User: The target is Regulator of RpoS, from bacteria.

Target sequence: MDKMKILIAEDNSFSRKFYDTYISGDVFSKQFAVNGFEALEIYGNWKPDILLLDLMMPVMSGQEVLQEIRETRKDIATTIIVSSLSSHRDDVALCARFGVQGYLVKPLNPREISRTLLDLYVKANPRKAPEIEALAKRL

Starting minibinder sequence: GLEEALRRYRAAKREVNRLNKKYDRILESREENGDDSEAGEAEQRRTENQHYAALVRLQQAKQALQAQ

Modelled complex:
Amino acid sequence: MDKMKILIAEDNSFSRKFYDTYISGDVFSKQFAVNGFEALEIYGNWKPDILLLDLMMPVMSGQEVLQEIRETRKDIATTIIVSSLSSHRDDVALCARFGVQGYLVKPLNPREISRTLLDLYVKANPRKAPEIEALAKRL
Amino acid sequence: GLEEALRRYRAAKREVNRLNKKYDRILESREENGDDSEAGEAEQRRTENQHYAALVRLQQAKQALQAQ
């Protein structure tokens, strides 16, 4: 199975290095966006399997990215996982409104992050479970 | 007020920037020296935890500033 494509939209350089370090390069092909506009450009051109999205980006917020993907472009299939520094009821409601497949509170466990992303993807795409289980053996 | 919220935001941002540089130095040093030791891993993890705590404080300061 080819690597899974994950687009990581995160404006904080430490968080991007953290993700680049701990999200497995054997399992994932990774691209990074530092703001919502860049995220939408890569999303449209590269067509990732997973979008890992920080809601608190500058220039174009994660909420605006969600709205563009789900409402303007009518894409309900791309697996979107939101990351946040705190659990907040407004963020949970936002995730439900836009059909977000996962909500992760930072800090993420370095040893578990790749497995967590795969598990969330399988939950959103259950027909992919055999392929993802095989890929997960590379962890 | 606004002035105090700005000062707190700027201080929180400086601390995040400081920890960015510290983390970069730790990663670079470990690569250069081939450091796979438990002590090196512990230092790296401590810095990561400090960084996330600083990011939380920055988020809180940003929210307080936006409430002005």
């Amino acid at each position: 199975m080819d690597k899974m494509k994950i687009l990581i939209a995160e404006d904080n350089s430490f968080s991007r290095k953290f993700y680049d370090t701990y999200i497995s390069g054997d399992v994932f092909s990774k691209q990074f966006a530092v703001n919502g506009f860049e995220a939408l450009e890569i999303y449209g051109n590269w067509k990732p399997d997973i979008l890992l999205l920080d809601l608190m980006m500058p220039v174009m917020s994660g909420q605006e990215v969600l709205q563009e993907i789900r409402e303007t472009r009518k894409d309900i299939a791309t697996t979107i996982i939101v990351s946040s520094l705190s659990s907040h009821r407004d963020d949970v409601a936002l995730c439900a409104r836009f059909g977000v497949q996962g909500y992760l509170v930072k800090p993420l466990n370095p040893r578990e992050i790749s497995r967590t992303l795969l598990d969330l993807y399988v939950k959103a795409n259950p027909r992919k479970a055999p392929e993802i289980e095989a890929l997960a053996k590379r962890l | 007020g606004l002035e105090e919220a700005l000062r707190r935001y700027r201080a929180a941002k400086r601390e995040v920037n400081r920890l960015n540089k510290k983390y970069d130095r730790i990663l670079e040093s470990r690569e250069e020296n081939g450091d796979d030791s438990e002590a090196g891993e512990a230092e790296q993890r401590r810095t990561e935890n400090q960084h996330y705590a600083a990011l939380v404080r920055l988020q809180q300061a940003k929210q307080a500033l936006q409430a002005q």

Reply: All structures and outcomes discussed here are computed predictions, not experimental measurements.

User: What does changing binder Gln63 to Glu do?

Reply: Gln63, on helix 2, has no steady contact with the target. The replacement is predicted to be neutral, so the starting sequence remains the working design. Glu63 finds no partner either, and binder Gln59 loses its contact with target Leu85.

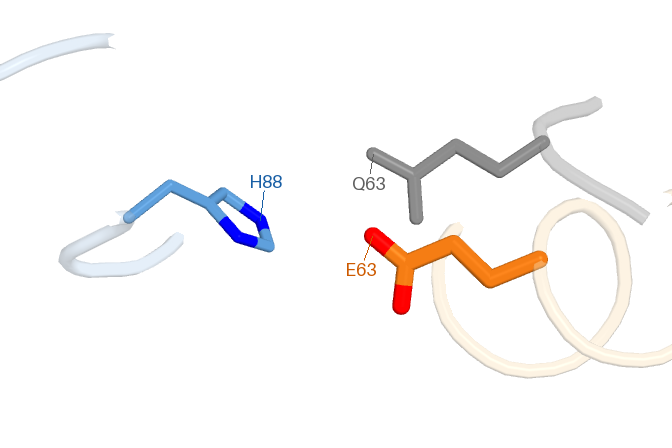
Gln63 to Glu near target His88, with the old side chain gray, the new one orange and target residues blue. The close-ups each come from a single predicted structure, whose polar contacts are dashed; only those that persist from model to model count as bonds in the text.

User: What about binder Tyr23 to Gly with Asp24 to Ser?

Reply: On helix 1, Tyr23 rests against target Phe14, and Asp24 forms a salt bridge with target Lys17. The variant ranks lower. It cannot be placed reliably on the target, and losing the ring, the charge or both could be responsible.

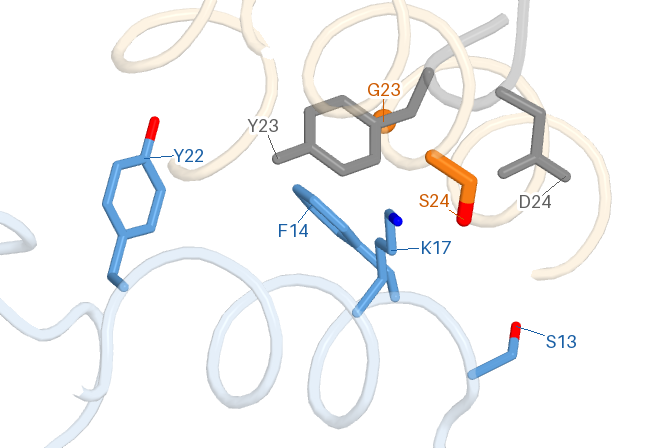
Tyr23 to Gly and Asp24 to Ser, with target Ser13, Phe14, Lys17 and Tyr22.

User: And binder Asn20 to Asp with Glu31 to Lys?

Reply: Both lie on helix 1, where Asn20 grazes target Ser13 and Phe14, and Glu31 has no lasting contact. This variant is a better predicted binder and becomes the working design. The contacts are unchanged and do not explain the gain, and neither replacement can be credited alone.

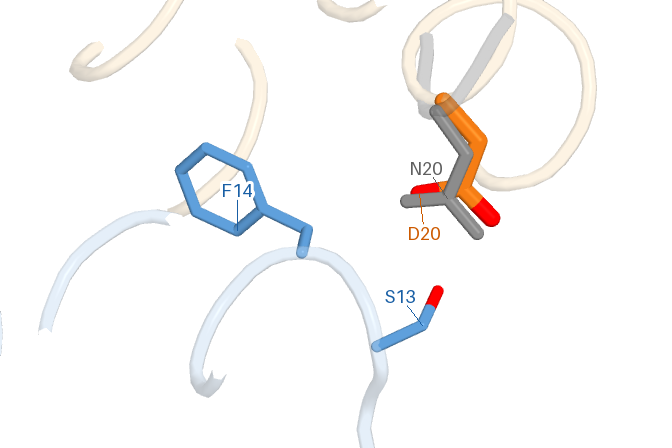
Asn20 to Asp beside target Ser13 and Phe14.

User: How does binder Asp24 to Leu fare?

Reply: Asp24 pairs with target Lys17. Predicted affinity falls sharply with the replacement. No dependable binding mode emerges, probably because leucine offers the lysine no opposite charge.

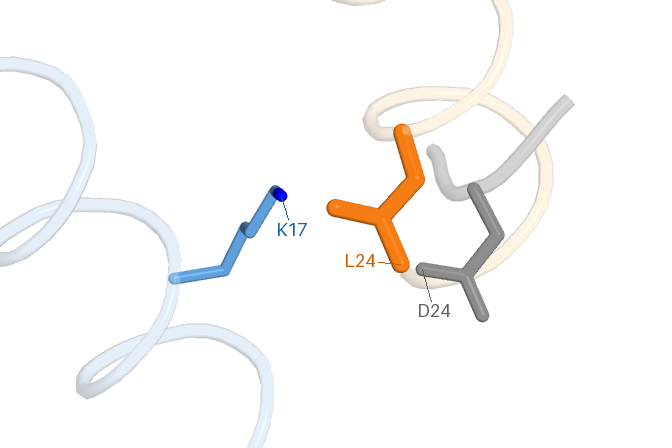
Asp24 to Leu beside target Lys17.

User: What happens with binder Tyr52 to Glu?

Reply: Tyr52, on helix 2, sits against target Phe14, Phe18, Leu85, Lys106 and Pro107. The variant is predicted to bind far more weakly. Its placement is uncertain, and a carboxylate is likely a poor substitute for a ring in this largely nonpolar patch.

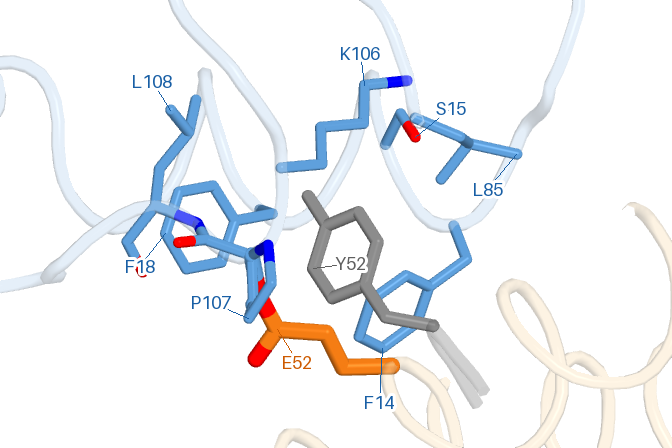
Tyr52 to Glu among target Phe14, Phe18, Leu85, Lys106 and Pro107.

User: And binder Asp24 to Gly?

Reply: Asp24 supplies the salt bridge to target Lys17. The replacement is predicted to be deleterious. The complex is poorly defined, as with leucine, which suggests that the missing charge matters in both cases.

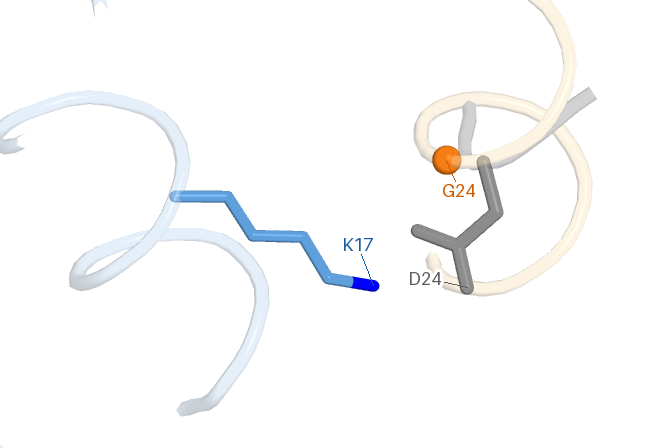
Asp24 to Gly beside target Lys17.

User: What does binder Glu48 to Thr do?

Reply: Glu48, on helix 2, lies against target Phe14, Phe18 and Tyr22, and hydrogen-bonds to that tyrosine. The variant ranks far lower. It has no reliable docked position; threonine is probably too short to span the rings and reach the tyrosine hydroxyl.

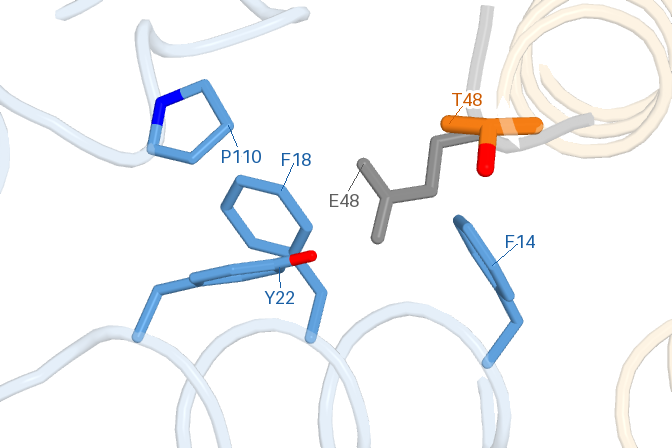
Glu48 to Thr with target Phe14, Phe18, Tyr22 and Pro110.

User: What about binder Tyr52 to Phe?

Reply: Tyr52 occupies the patch formed by target Phe14, Phe18, Leu85, Lys106 and Pro107. Predicted affinity rises, and Phe52 joins the working design. It keeps all those contacts except Leu85. The ring may be what this patch needs, while the hydroxyl may be costly to withdraw from water.

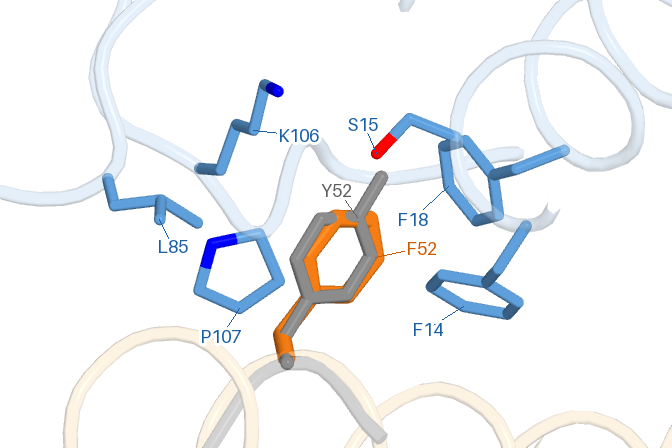
Tyr52 to Phe among target Phe14, Phe18, Leu85, Lys106 and Pro107.

User: How about binder Arg45 to Tyr with Leu55 to Met?

Reply: On helix 2, Arg45 is near the similarly charged target Arg111, and Leu55 touches target Asn12, Phe14 and Leu85. The variant ranks about the same and is not kept. Tyr45 meets target Pro110, while Met55 retains leucine's partners. Removing the like charge brings no evident gain, though the two effects could cancel.

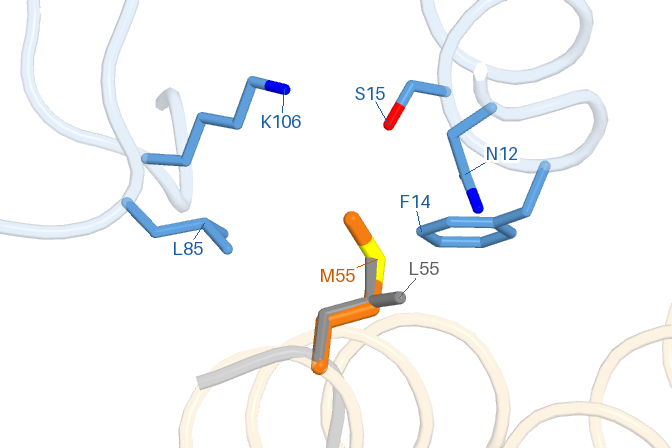
Leu55 to Met with target Asn12, Phe14 and Leu85.

User: And binder Glu28 to Arg?

Reply: Glu28, on helix 1, has no regular partner on the target. The charge reversal is predicted to be neutral, and the working design stands. Arg28 also lacks a partner, which probably explains the indifference.

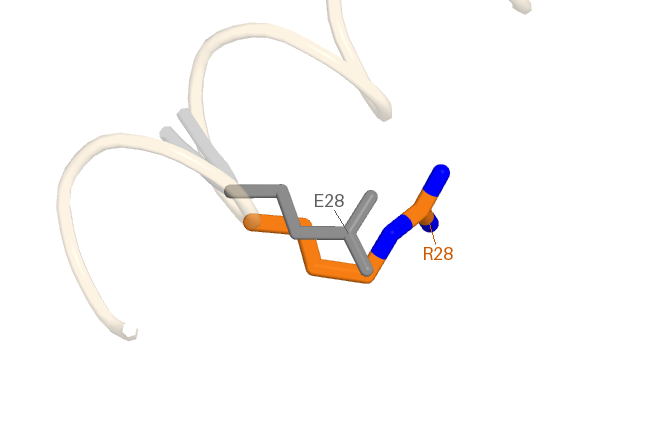
Glu28 to Arg, with no target residue close enough to draw.

User: What comes of binder Glu41 to His with Glu48 to Phe?

Reply: Glu41, on helix 2, forms a salt bridge with target Arg111, while Glu48 contacts target Phe14 and Phe18 and hydrogen-bonds to Tyr22. The variant is a far poorer predicted binder. No trustworthy arrangement is found. Phenylalanine cannot make that hydrogen bond and histidine lacks the negative charge, so either could contribute.

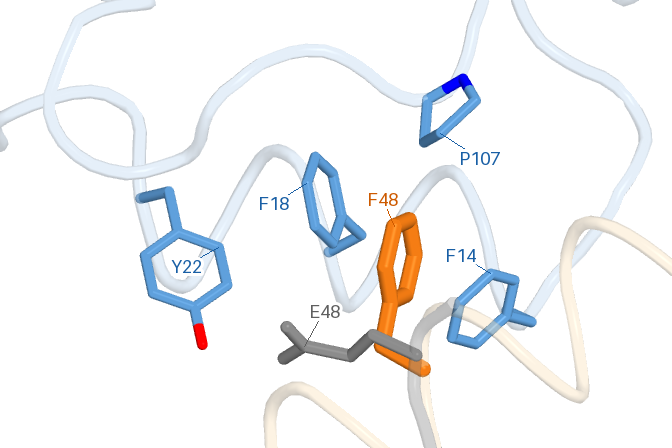
Glu48 to Phe, laid onto the earlier design's pose, with target Phe14, Phe18, Tyr22 and Pro107.

User: What about binder Asp20 to Leu with Val56 to Trp?

Reply: Asp20 only brushes target Phe14, and Val56, on helix 2, touches target Leu85. Predicted affinity falls steeply. Leu20 now packs against Phe14 and Trp56 still meets Leu85, so the contacts do not explain the drop. The lost charge and tryptophan's bulk are both possible causes.

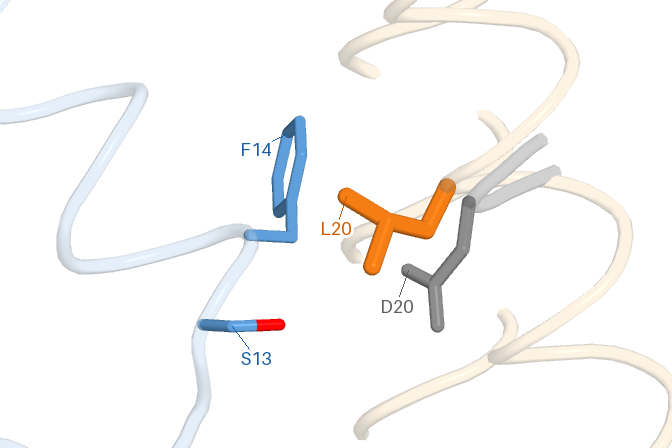
Asp20 to Leu beside target Ser13 and Phe14.

User: How does binder Gln44 to Met fare?

Reply: Gln44, on helix 2, hydrogen-bonds to target Tyr22. Predicted affinity is about unchanged, and the working design keeps glutamine. Met44 makes only glancing contact with the tyrosine, suggesting that this particular hydrogen bond is dispensable.

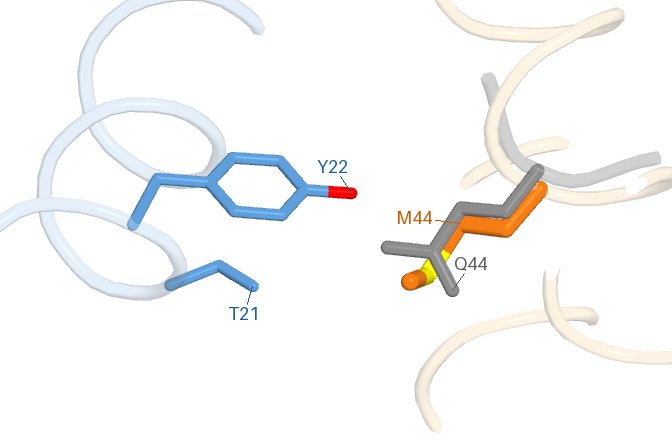
Gln44 to Met beside target Thr21 and Tyr22.

User: And binder Glu48 to Thr with Leu55 to Thr?

Reply: Glu48 engages target Phe14, Phe18 and Tyr22, and Leu55 covers target Asn12, Phe14 and Leu85. The pair is predicted to be strongly deleterious. The binding geometry is unresolved. Since Thr48 alone already ranks far lower, this says little about Thr55.

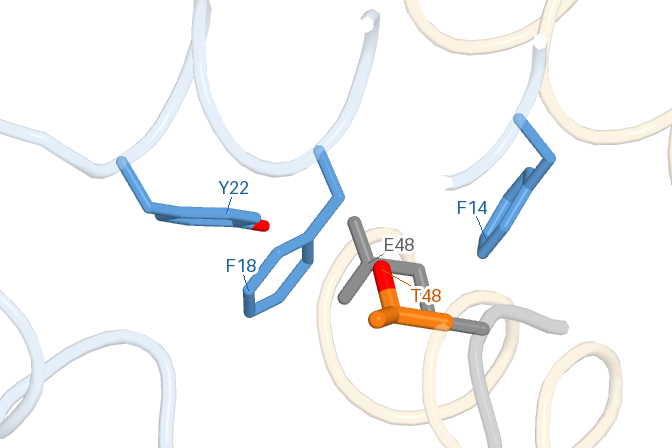
Glu48 to Thr with target Phe14, Phe18 and Tyr22.

User: What happens with binder Glu48 to Asp and Gln59 to Asn?

Reply: Glu48 reaches along target Phe14 and Phe18 to Tyr22, and Gln59, on helix 2, leans on target Leu85. This variant is predicted to bind much more weakly. It has no convincing fit on the target. Each side chain keeps its functional group but loses a methylene, so reach probably matters. That agrees with Thr48, although Asn59 may contribute.

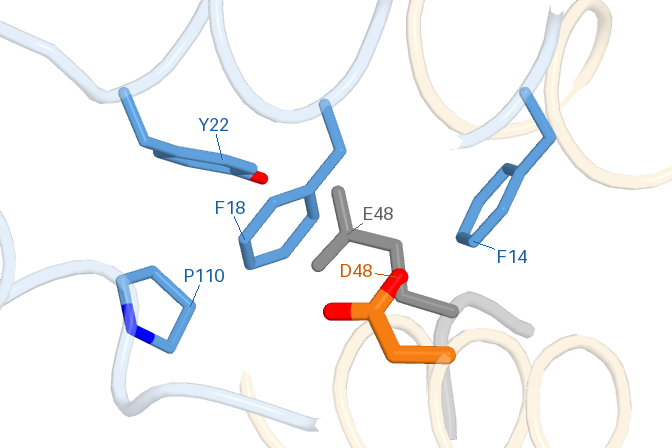
Glu48 to Asp with target Phe14, Phe18, Tyr22 and Pro110.

User: What does binder His51 to Ala do?

Reply: His51, on helix 2, lies against target Phe14. The variant is predicted to bind far more tightly and becomes the working design. Ala51 still touches Phe14, while binder Asp20 gains a hydrogen bond to target Ser13, packing against Phe14 and a salt bridge to target Lys17. The smaller side chain may let helix 1 settle closer to the target.

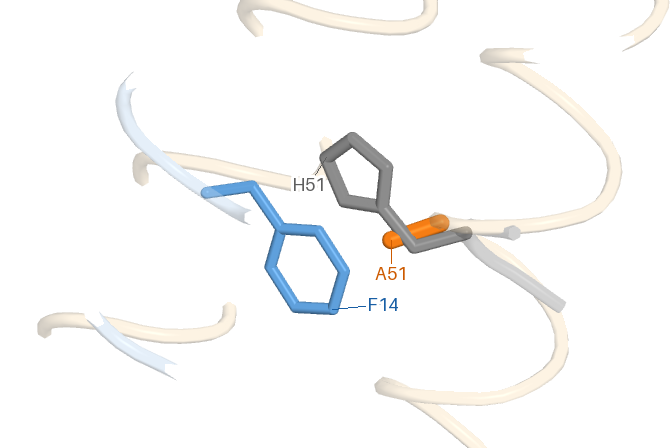
His51 to Ala beside target Phe14.

User: And binder Phe52 to Arg?

Reply: Phe52 contacts target Phe14, Phe18, Lys106 and Pro107. The variant ranks far lower and is not kept. Arg52 retains only Pro107, and binder Asp20 and Leu55 both lose their packing against target Phe14. As with glutamate, a charged side chain seems unable to stand in for the ring.

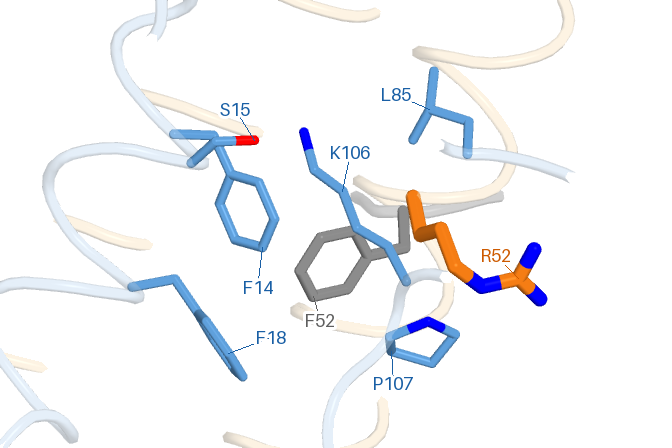
Phe52 to Arg among target Phe14, Phe18, Leu85, Lys106 and Pro107.

User: Which design ranks highest overall?

Reply: It combines Asn20 to Asp, Glu31 to Lys, His51 to Ala and Tyr52 to Phe, and ranks far higher than the start.

Final sequence: GLEEALRRYRAAKREVNRLDKKYDRILESRKENGDDSEAGEAEQRRTENQAFAALVRLQQAKQALQAQ

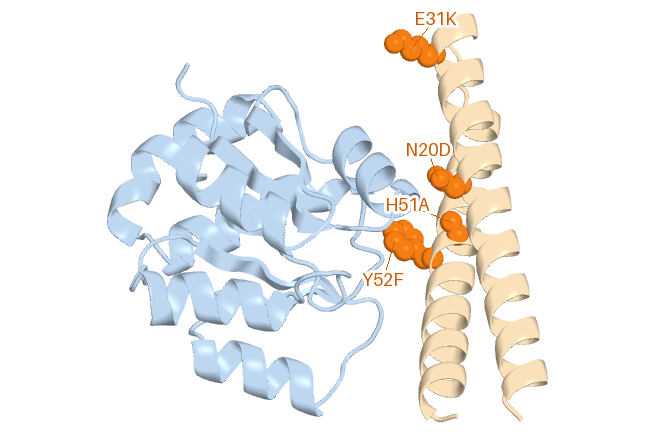
The final complex, with the target pale blue, the binder pale orange and side chains that differ from the start as orange spheres.

User: What does this target want from a binder?

Reply: The predictions favor nonpolar packing around target Phe14 and Phe18, bordered by polar contacts. On binder helix 2, that means phenylalanine at 52, a small alanine at 51, and glutamate at 48, long enough to reach target Tyr22. Binder Leu55, Val56 and Gln59 cover target Leu85, though their separate contributions are unknown.

On helix 1, the predictions favor aspartate at 24 opposite target Lys17. The best design also places Tyr23 against target Phe14 and Asp20 beside target Ser13 and Lys17, though neither position is varied alone. Binder positions 28, 44 and 63 appear tolerant of the replacements tried.

The predictions argue against a charge at 52, a shorter side chain at 48, histidine's bulk at 51 and loss of the acid at 24, as well as Leu20 combined with Trp56, or His41 with Phe48.